# A nanobody against a helix-turn-helix protein

Our target is a helix-turn-helix type 11 domain-containing protein from Sphingomonadaceae.

Target sequence: MLSEIERIFPTNCNNVKIDIAAIVLARKNRSALFNEQYFTNKFWDIILLLYSHEINDLPIDSSAIAKQLEMSRTSVLRYLTALVNDDIVCAYDLKEEDCFDLARDNLSLTRRGFENAGIIVEQTRKIFSTIPAI

Starting nanobody, numbered sequentially: QVQLQESGGGLVQAGGSLRLSCAASGRTFDIYTMGWFRQAPGKEREFVAAVKLVADRTYNADSVKGRFTISRDNAKNTVSLQMNSLKPEDTAVYYCAAALRPSTDFSNFDYWGQGTQVTVSS

Computed backbone of the complex, before any changes:
Amino acid sequence: MLSEIERIFPTNCNNVKIDIAAIVLARKNRSALFNEQYFTNKFWDIILLLYSHEINDLPIDSSAIAKQLEMSRTSVLRYLTALVNDDIVCAYDLKEEDCFDLARDNLSLTRRGFENAGIIVEQTRKIFSTIPAI
Amino acid sequence: QVQLQESGGGLVQAGGSLRLSCAASGRTFDIYTMGWFRQAPGKEREFVAAVKLVADRTYNADSVKGRFTISRDNAKNTVSLQMNSLKPEDTAVYYCAAALRPSTDFSNFDYWGQGTQVTVSS
């Protein structure tokens, strides 16, 4: 029993090394997915929050975003306006006859925003989930 | 700018099975949800099933739950509807539909196929 465990999970003489080149390359490649300004803390936090809410099927509005990220409502609306203008964020449940109201409507990533964020999330997961999760 | 093409309709005996397919073409990257609706003669069009392409989450109408399964081909924007334990009440024209925006009530689909007839004989 013990020797079978040791055979399946052999001792690794090398510690997990941080591959700085892989991190730098990932940072260079992400600008093809989003404008580099969206990787500042506040923009990226909003994108990740919307990503998480979409995978959990939980609509969220600007007031809830402000509360969860501990941001002023005015600041959240400024960041969201930029994301809407770049087609990264859209309205959830917007009907054809309604005008989009960024301050009131539930929000989601667009299809493009969701898929591009997912690529980065998966790259991050792979970098941080190797070896220690065994 | 999205075109939808259904296939797989036909005549089947009650209790039988049938598989519908829908292929999307055109500007398919923007599709958020694909779904199936049906319309029996003299009745309103009704929701059958949908899948969100972003999260691969599926939804079924109560009337077909446990009998119909919507699925997506990972390689293409193609969805299928596997229909099992078919009843005469399932007789209808089945439409594929695509939405560019997320919705909780599946009332806001932007593109529609031509429809395919499904007939379930008793």
């Amino acid at each position: 029993m013990l020797s079978e465990i040791e055979r399946i999970f052999p001792t690794n003489c090398n510690n997990v090394k941080i591959d700085i080149a892989a991190i730098v390359l990932a940072r260079k490649n992400r600008s093809a997915l989003f404008n580099e300004q969206y990787f500042t803390n506040k923009f990226w936090d909003i994108i990740l929050l919307l990503y998480s809410h979409e995978i959990n099927d939980l609509p969220i509005d600007s007031s809830a975003i402000a509360k969860q990220l501990e941001m002023s409502r005015t600041s959240v609306l400024r960041y969201l306006t930029a994301l809407v203008n770049d087609d990264i964020v859209c309205a959830y449940d917007l009907k054809e006859e309604d005008c989009f109201d960024l301050a009131r409507d539930n929000l989601s990533l667009t299809r493009r925003g969701f898929e591009n964020a997912g690529i980065i999330v998966e790259q991050t997961r792979k970098i941080f989930s190797t070896i220690p999760a065994i | 700018q999205v075109q939808l093409q259904e296939s797989g309709g036909g005549l089947v005996q009650a209790g039988g099975s049938l598989r519908l397919s829908c292929a999307a073409s055109g500007r398919t990257f923007d599709i958020y949800t694909m779904g199936w609706f049906r319309q029996a003669p003299g009745k309103e069009r009704e929701f059958v099933a949908a899948v969100k392409l972003v999260a691969d989450r599926t939804y079924n109408a109560d009337s077909v739950k446990g009998r119909f399964t919507i699925s997506r081909d990972n390689a293409k924007n193609t969805v299928s509807l596997q229909m099992n334990s078919l009843k005469p009440e399932d007789t209808a024209v089945y439409y594929c539909a695509a939405a560019l925006r997320p919705s909780t009530d599946f009332s806001n689909f932007d593109y529609w196929g031509q429809g395919t007839q499904v007939t379930v004989s008793s």

Every structure and binding outcome we discuss is a computed prediction, not a measurement.

## CDR2 and the target around Asp57

We begin with Leu53Glu + Arg57Ser. The nanobody's Leu53 rests against target Arg111, and its Arg57 forms a salt bridge with target Asp57. Predicted engagement of the target wanes sharply, so we keep the starting design. No reliable pose emerges. Serine cannot replace that salt bridge, though either mutation could be responsible.

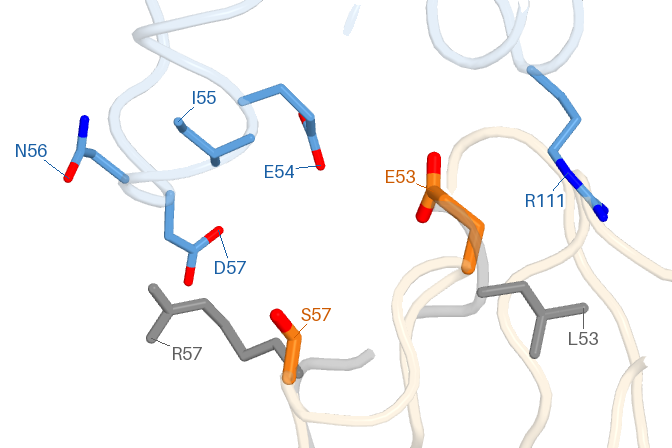
Arg57Ser + Leu53Glu is overlaid on the earlier pose near target Asp57 and Arg111, with old side chains gray, new ones orange and target residues blue. Dashes in these pictures mark polar contacts in a single prediction; the discussion ignores those that don't recur across predictions.

Next comes Ala55Leu + Ser107Ala. Ala55 only grazes target Phe114, and Ser107, in CDR3, grazes target Lys95. Under these mutations, the modelled interface becomes much stronger, and this mutant is now the current lead. Leu55 packs against target Ile55 and Phe114, while Ala107 makes only glancing contact. Better hydrophobic packing is the likely explanation, although the mutations are not tested separately.

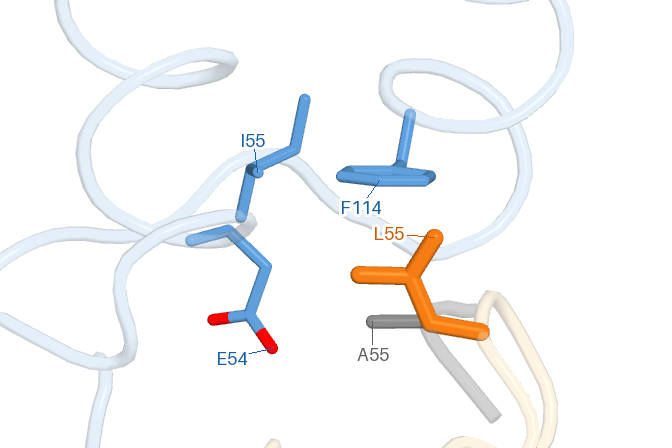
Ala55Leu is shown with target Glu54, Ile55 and Phe114.

Now consider Arg57His + Asn108Met. In the current lead, Arg57 lies against target Asp57 and hydrogen-bonds to the backbone of target Glu54 and Ile55. Asn108 brushes target residues 92 to 94. The pair appears to impair predicted binding severely, and we drop it. The mutant's placement is uncertain, but histidine, shorter and mostly neutral, is plausibly a poor substitute for arginine here.

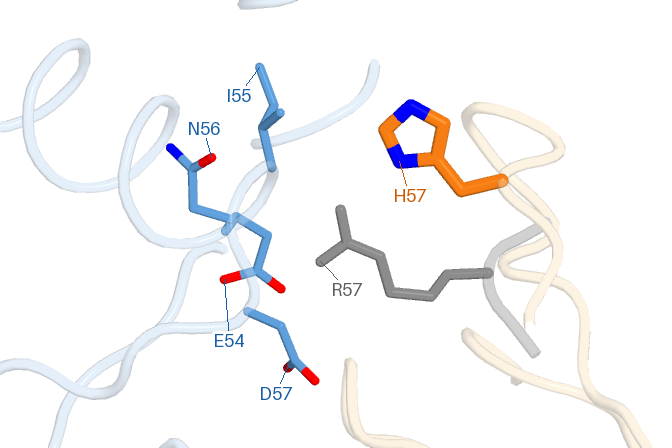
Arg57His is shown with target Glu54 through Asp57.

Lys52Arg + Val54Ile is chemically conservative. Lys52 makes salt bridges to target Glu54 and Asp57, and Val54 sits against target Phe114. Computed engagement wanes, and the current lead stays. Arg52 keeps the salt bridges and hydrogen-bonds to target Tyr92, while Ile54 touches target Arg111, Phe114 and Glu115. These contacts do not explain the decline, although CDR3 does lose contacts with target Asp93 and Lys95.

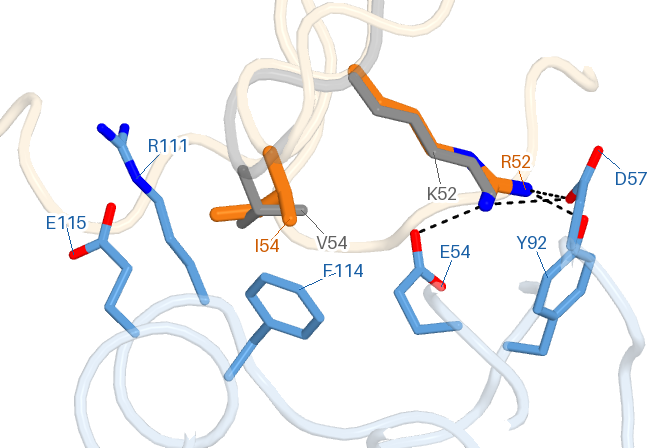
Lys52Arg + Val54Ile is shown with target Glu54, Asp57, Tyr92, Arg111, Phe114 and Glu115.

## CDR3 and the target loop around Asp93

We turn to Arg101Lys + Asp105Ser. Arg101 lies along target Ala91 through Leu94. Asp105 forms a salt bridge with target Lys95 but sits near the like charge of target Asp93. The predicted interface becomes much weaker, so neither mutation is kept. Lys101 no longer packs against Asp93, and Ser105 finds no lasting partner, which probably loosens the hold on this loop.

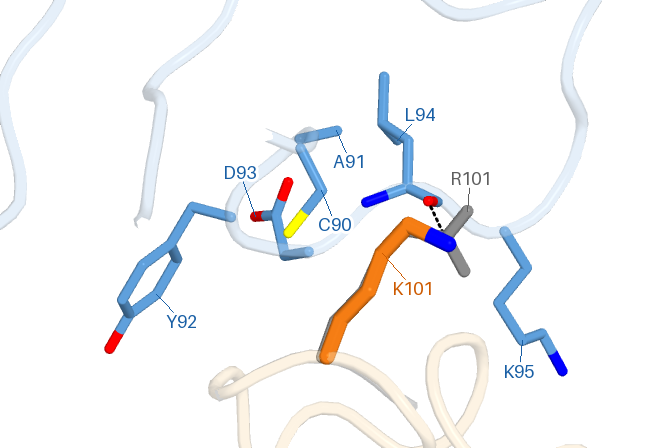
Arg101Lys is shown with target Cys90 through Lys95.

What about Ser103Gly + Asp105Asn? Ser103 makes a backbone hydrogen bond with target Tyr92 and also bonds to target Asp93, while Asp105 sits between target Lys95 and Asp93. The pair appears to improve modelled binding, giving us a new lead. Gly103 retains the backbone bond, and Asn105 gives up the salt bridge to pack against and hydrogen-bond with Asp93. Replacing a repelling charge with a hydrogen-bond donor may be what helps. Serine also removed the charge but made no such bond.

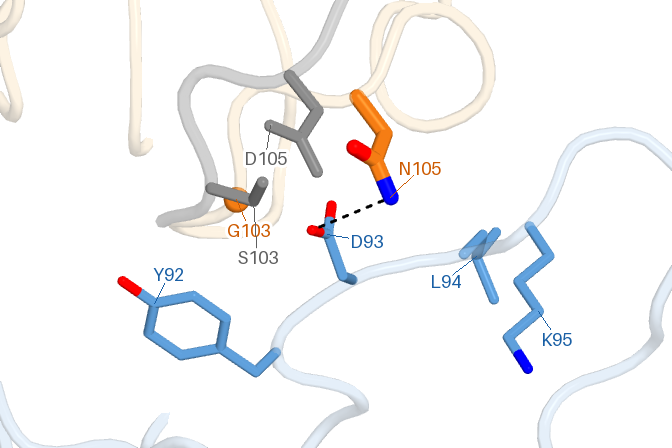
Asp105Asn + Ser103Gly is shown with target Tyr92 through Lys95.

Take Ala107Glu + Phe109Pro. Ala107 now rests against target Leu94 and Glu96, while Phe109 has no consistent contact with the target. Predicted engagement falls steeply, and we keep the current lead. Glu107 merely brushes target Lys95, Pro109 finds no partner, and both Asn105 and Asn108 lose hydrogen bonding to target Asp93. An acid near Glu96, or a proline constraining the backbone, could be displacing CDR3.

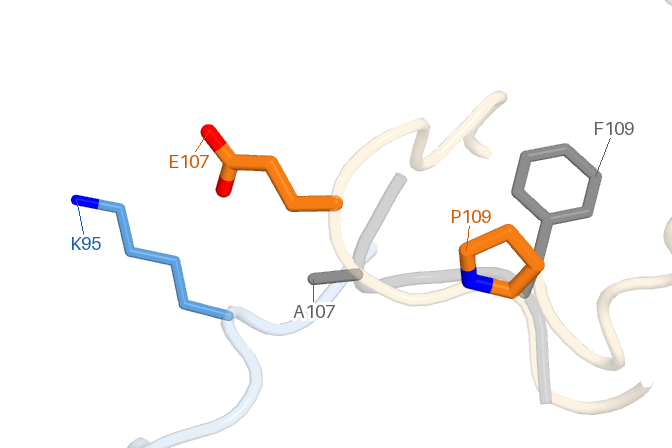
Ala107Glu + Phe109Pro is shown near target Lys95, with the earlier nanobody overlaid on the new pose.

In Tyr59Asp + Pro102Ile, we replace a tyrosine hydrogen-bonded to target Asp57 and a proline packed against target Tyr92 and Ser108. The computed interface becomes far weaker, and the pair is discarded. No pose can be trusted. Asp59 might repel target Asp57, and losing proline might relax the shape of CDR3.

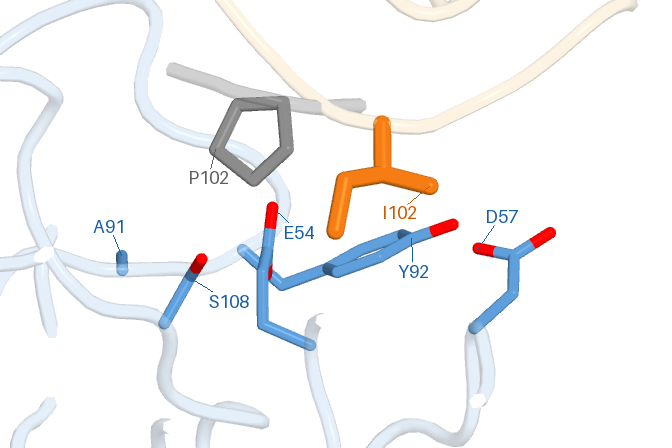
Pro102Ile is shown with target Glu54, Asp57, Ala91, Tyr92 and Ser108.

## CDR1 and the neighboring loops

Next is Tyr32Ala + Gly103Leu. Tyr32 hydrogen-bonds to target Glu54 and packs against it, Thr110 and Arg111. Gly103 holds the backbone of target Tyr92. The pair appears to impair predicted binding greatly and is set aside. The complex is unresolved, but alanine presumably leaves a gap where the ring was, and leucine may crowd the backbone pairing.

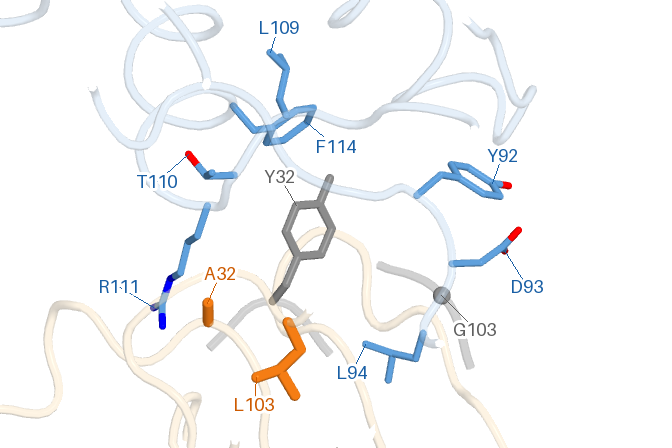
Tyr32Ala + Gly103Leu is shown with target Tyr92 through Leu94, Leu109 through Arg111, and Phe114.

Phe29Trp + Gly103Val changes that same glycine, along with a phenylalanine that only skims target Arg111. Modelled engagement wanes markedly, leaving the current lead in place. Trp29 remains peripheral, but Val103 loses the backbone bond to target Tyr92, and Asn105 loses packing and a hydrogen bond with target Asp93. This suggests that a branched side chain fits poorly at 103.

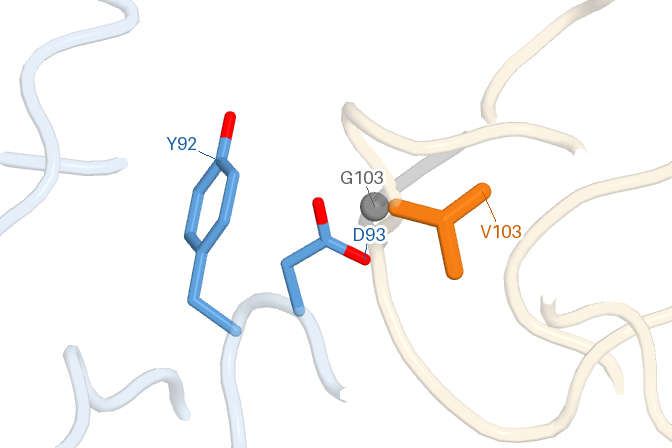
Gly103Val is shown with target Tyr92 and Asp93.

Then we have Tyr32Gly + Leu100Asp. Tyr32 lies against target Glu54, Thr110 and Arg111, whereas Leu100 scarcely reaches target Cys90. The predicted interface becomes much weaker, and we pass over this mutant. It has no dependable pose. As with alanine, losing the ring at 32 is a reasonable suspect, though the new charge at 100 could contribute.

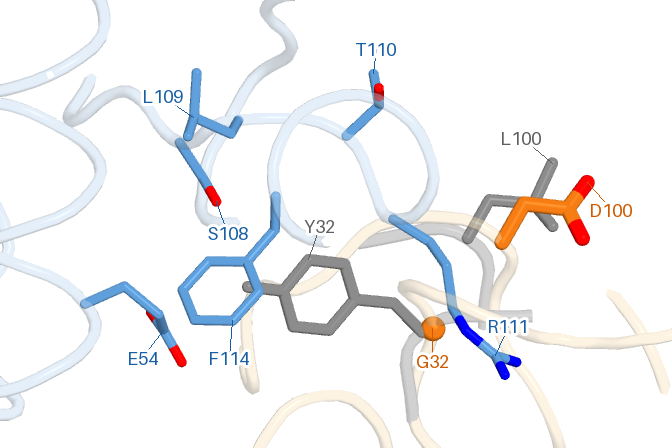
Tyr32Gly + Leu100Asp is overlaid on the earlier pose near target Glu54, Thr110, Arg111 and Phe114.

## Across the three binding loops

Consider Arg57Pro + Ala107Leu. Arg57 bonds to the backbone of target Glu54 and Ile55, and Ala107 sits against target Leu94 and Glu96. The pair appears to impair computed binding badly, so the current lead stands. We get no credible placement. Proline cannot donate arginine's hydrogen bonds, and leucine may be too bulky at 107.

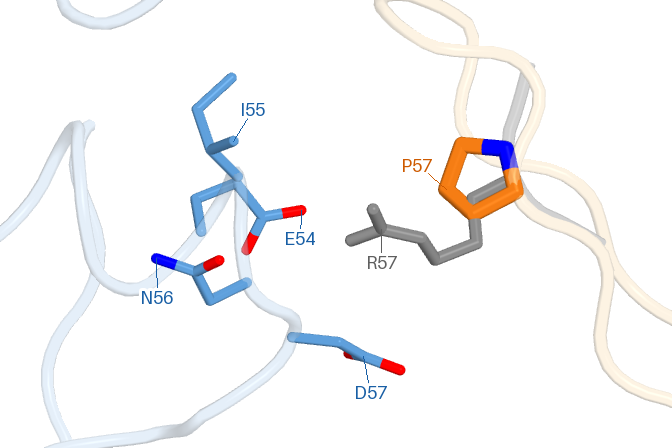
Arg57Pro is overlaid on the earlier pose near target Glu54 through Asp57.

Phe29Glu + Gly103Ser replaces the light touch on target Arg111 and returns serine to the position paired with target Tyr92. Predicted engagement drops sharply, and the mutant is not kept. Its pose is uncertain, so contacts offer no explanation. Serine was accommodated here earlier, alongside Asp105, so any cost it carries probably depends on its neighbors.

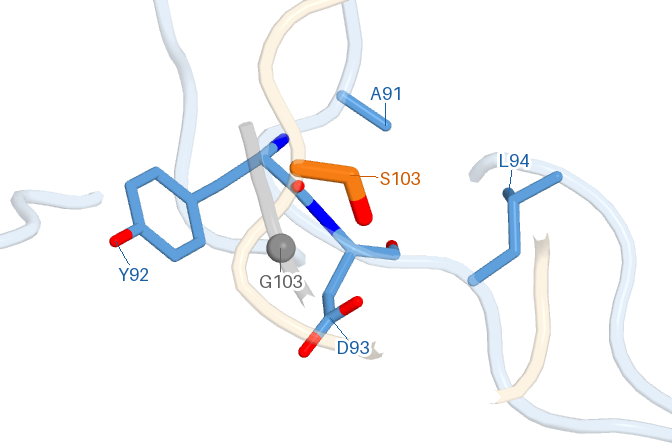
Gly103Ser is overlaid on the earlier pose near target Ala91 through Leu94.

Now take Phe29Glu + Asn108Ser. Phe29 skims target Arg111, while Asn108 packs against target Asp93 and hydrogen-bonds to it and to the backbone of target Leu94. The modelled interface becomes stronger, and this is our new lead. Glu29 stays marginal, Ser108 preserves the hydrogen bonds, and Arg101 gains packing against target Tyr92 and Asp93. The smaller serine may let CDR3 settle closer, although Glu29 could also help. Since glutamate is tolerated here, Gly103Ser becomes the likelier cause of the previous decline.

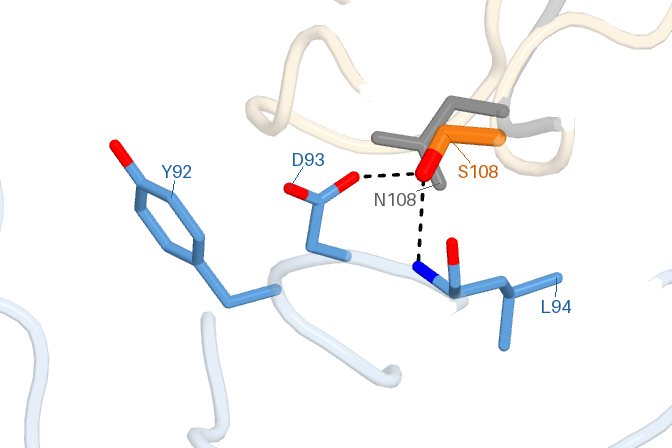
Asn108Ser is shown with target Tyr92, Asp93 and Leu94.

In Leu55Val + Arg101Trp, we change the leucine touching target Glu54, Ile55 and Phe114, and the arginine lying along target Tyr92 through Leu94. The pair appears to impair predicted binding heavily and is not carried forward. No convincing complex forms in the prediction. Valine may be too short for the hydrophobic patch, and tryptophan too rigid for the loop.

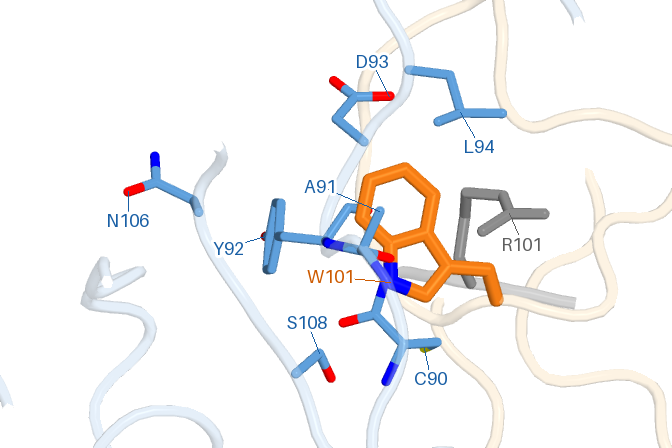
Arg101Trp is overlaid on the earlier pose near target Cys90 through Leu94, Asn106 and Ser108.

We also have Ile31Lys + Arg57Asn. Ile31 makes a backbone hydrogen bond to target Arg111. Arg57 bonds to the backbone of target Glu54 and Ile55 and forms a salt bridge with target Asp57. Computed engagement wanes greatly, and the current lead remains. The mutant cannot be placed reliably. Asparagine lacks arginine's reach and charge, and Lys31 might be repelled by Arg111.

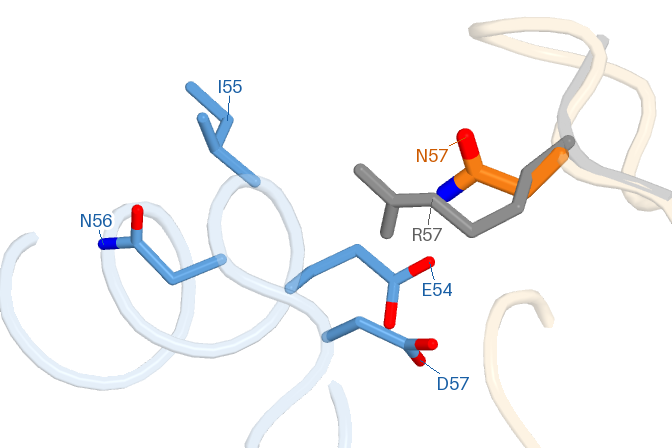
Arg57Asn is overlaid on the earlier pose near target Glu54 through Asp57.

## What this target wants

The best design overall carries Phe29Glu + Ala55Leu + Ser103Gly + Asp105Asn + Ser107Ala + Asn108Ser. It is predicted to bind far better than the starting nanobody, with a confidently modelled interface.

Final sequence: QVQLQESGGGLVQAGGSLRLSCAASGRTEDIYTMGWFRQAPGKEREFVAAVKLVLDRTYNADSVKGRFTISRDNAKNTVSLQMNSLKPEDTAVYYCAAALRPGTNFASFDYWGQGTQVTVSS

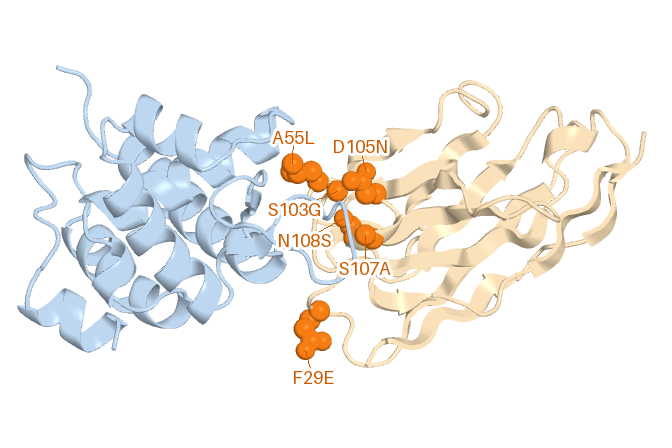
The whole final complex shows the target in pale blue and the nanobody in pale orange, with side chains that differ from the start as orange spheres.

Every mutant changes two positions, so our preferences for single residues are inferences. Against target Glu54 and Asp57, the predictions favor positive charges and hydrogen-bond donors: the nanobody's Lys52, Arg57 and Tyr59. Against target Ile55 and Phe114, they favor hydrophobic packing from Leu55, with Val54 alongside. In CDR1, they favor the ring and hydroxyl of Tyr32 spanning target Glu54, Thr110 and Arg111, with the backbone of Ile31 also holding Arg111.

Along the target's loop from Tyr92 to Glu96, the predictions favor a close-fitting CDR3. Arg101 and Pro102 supply packing, Gly103 and Thr104 supply backbone hydrogen bonds, neutral Asn105 and Ser108 bond to target Asp93, and Ala107 stays small.

They argue against replacing the nanobody's Arg57 or Arg101, stripping the ring from Tyr32, adding bulk at 103 or 107, and placing acidic side chains beside target Asp57, Asp93 or Glu96.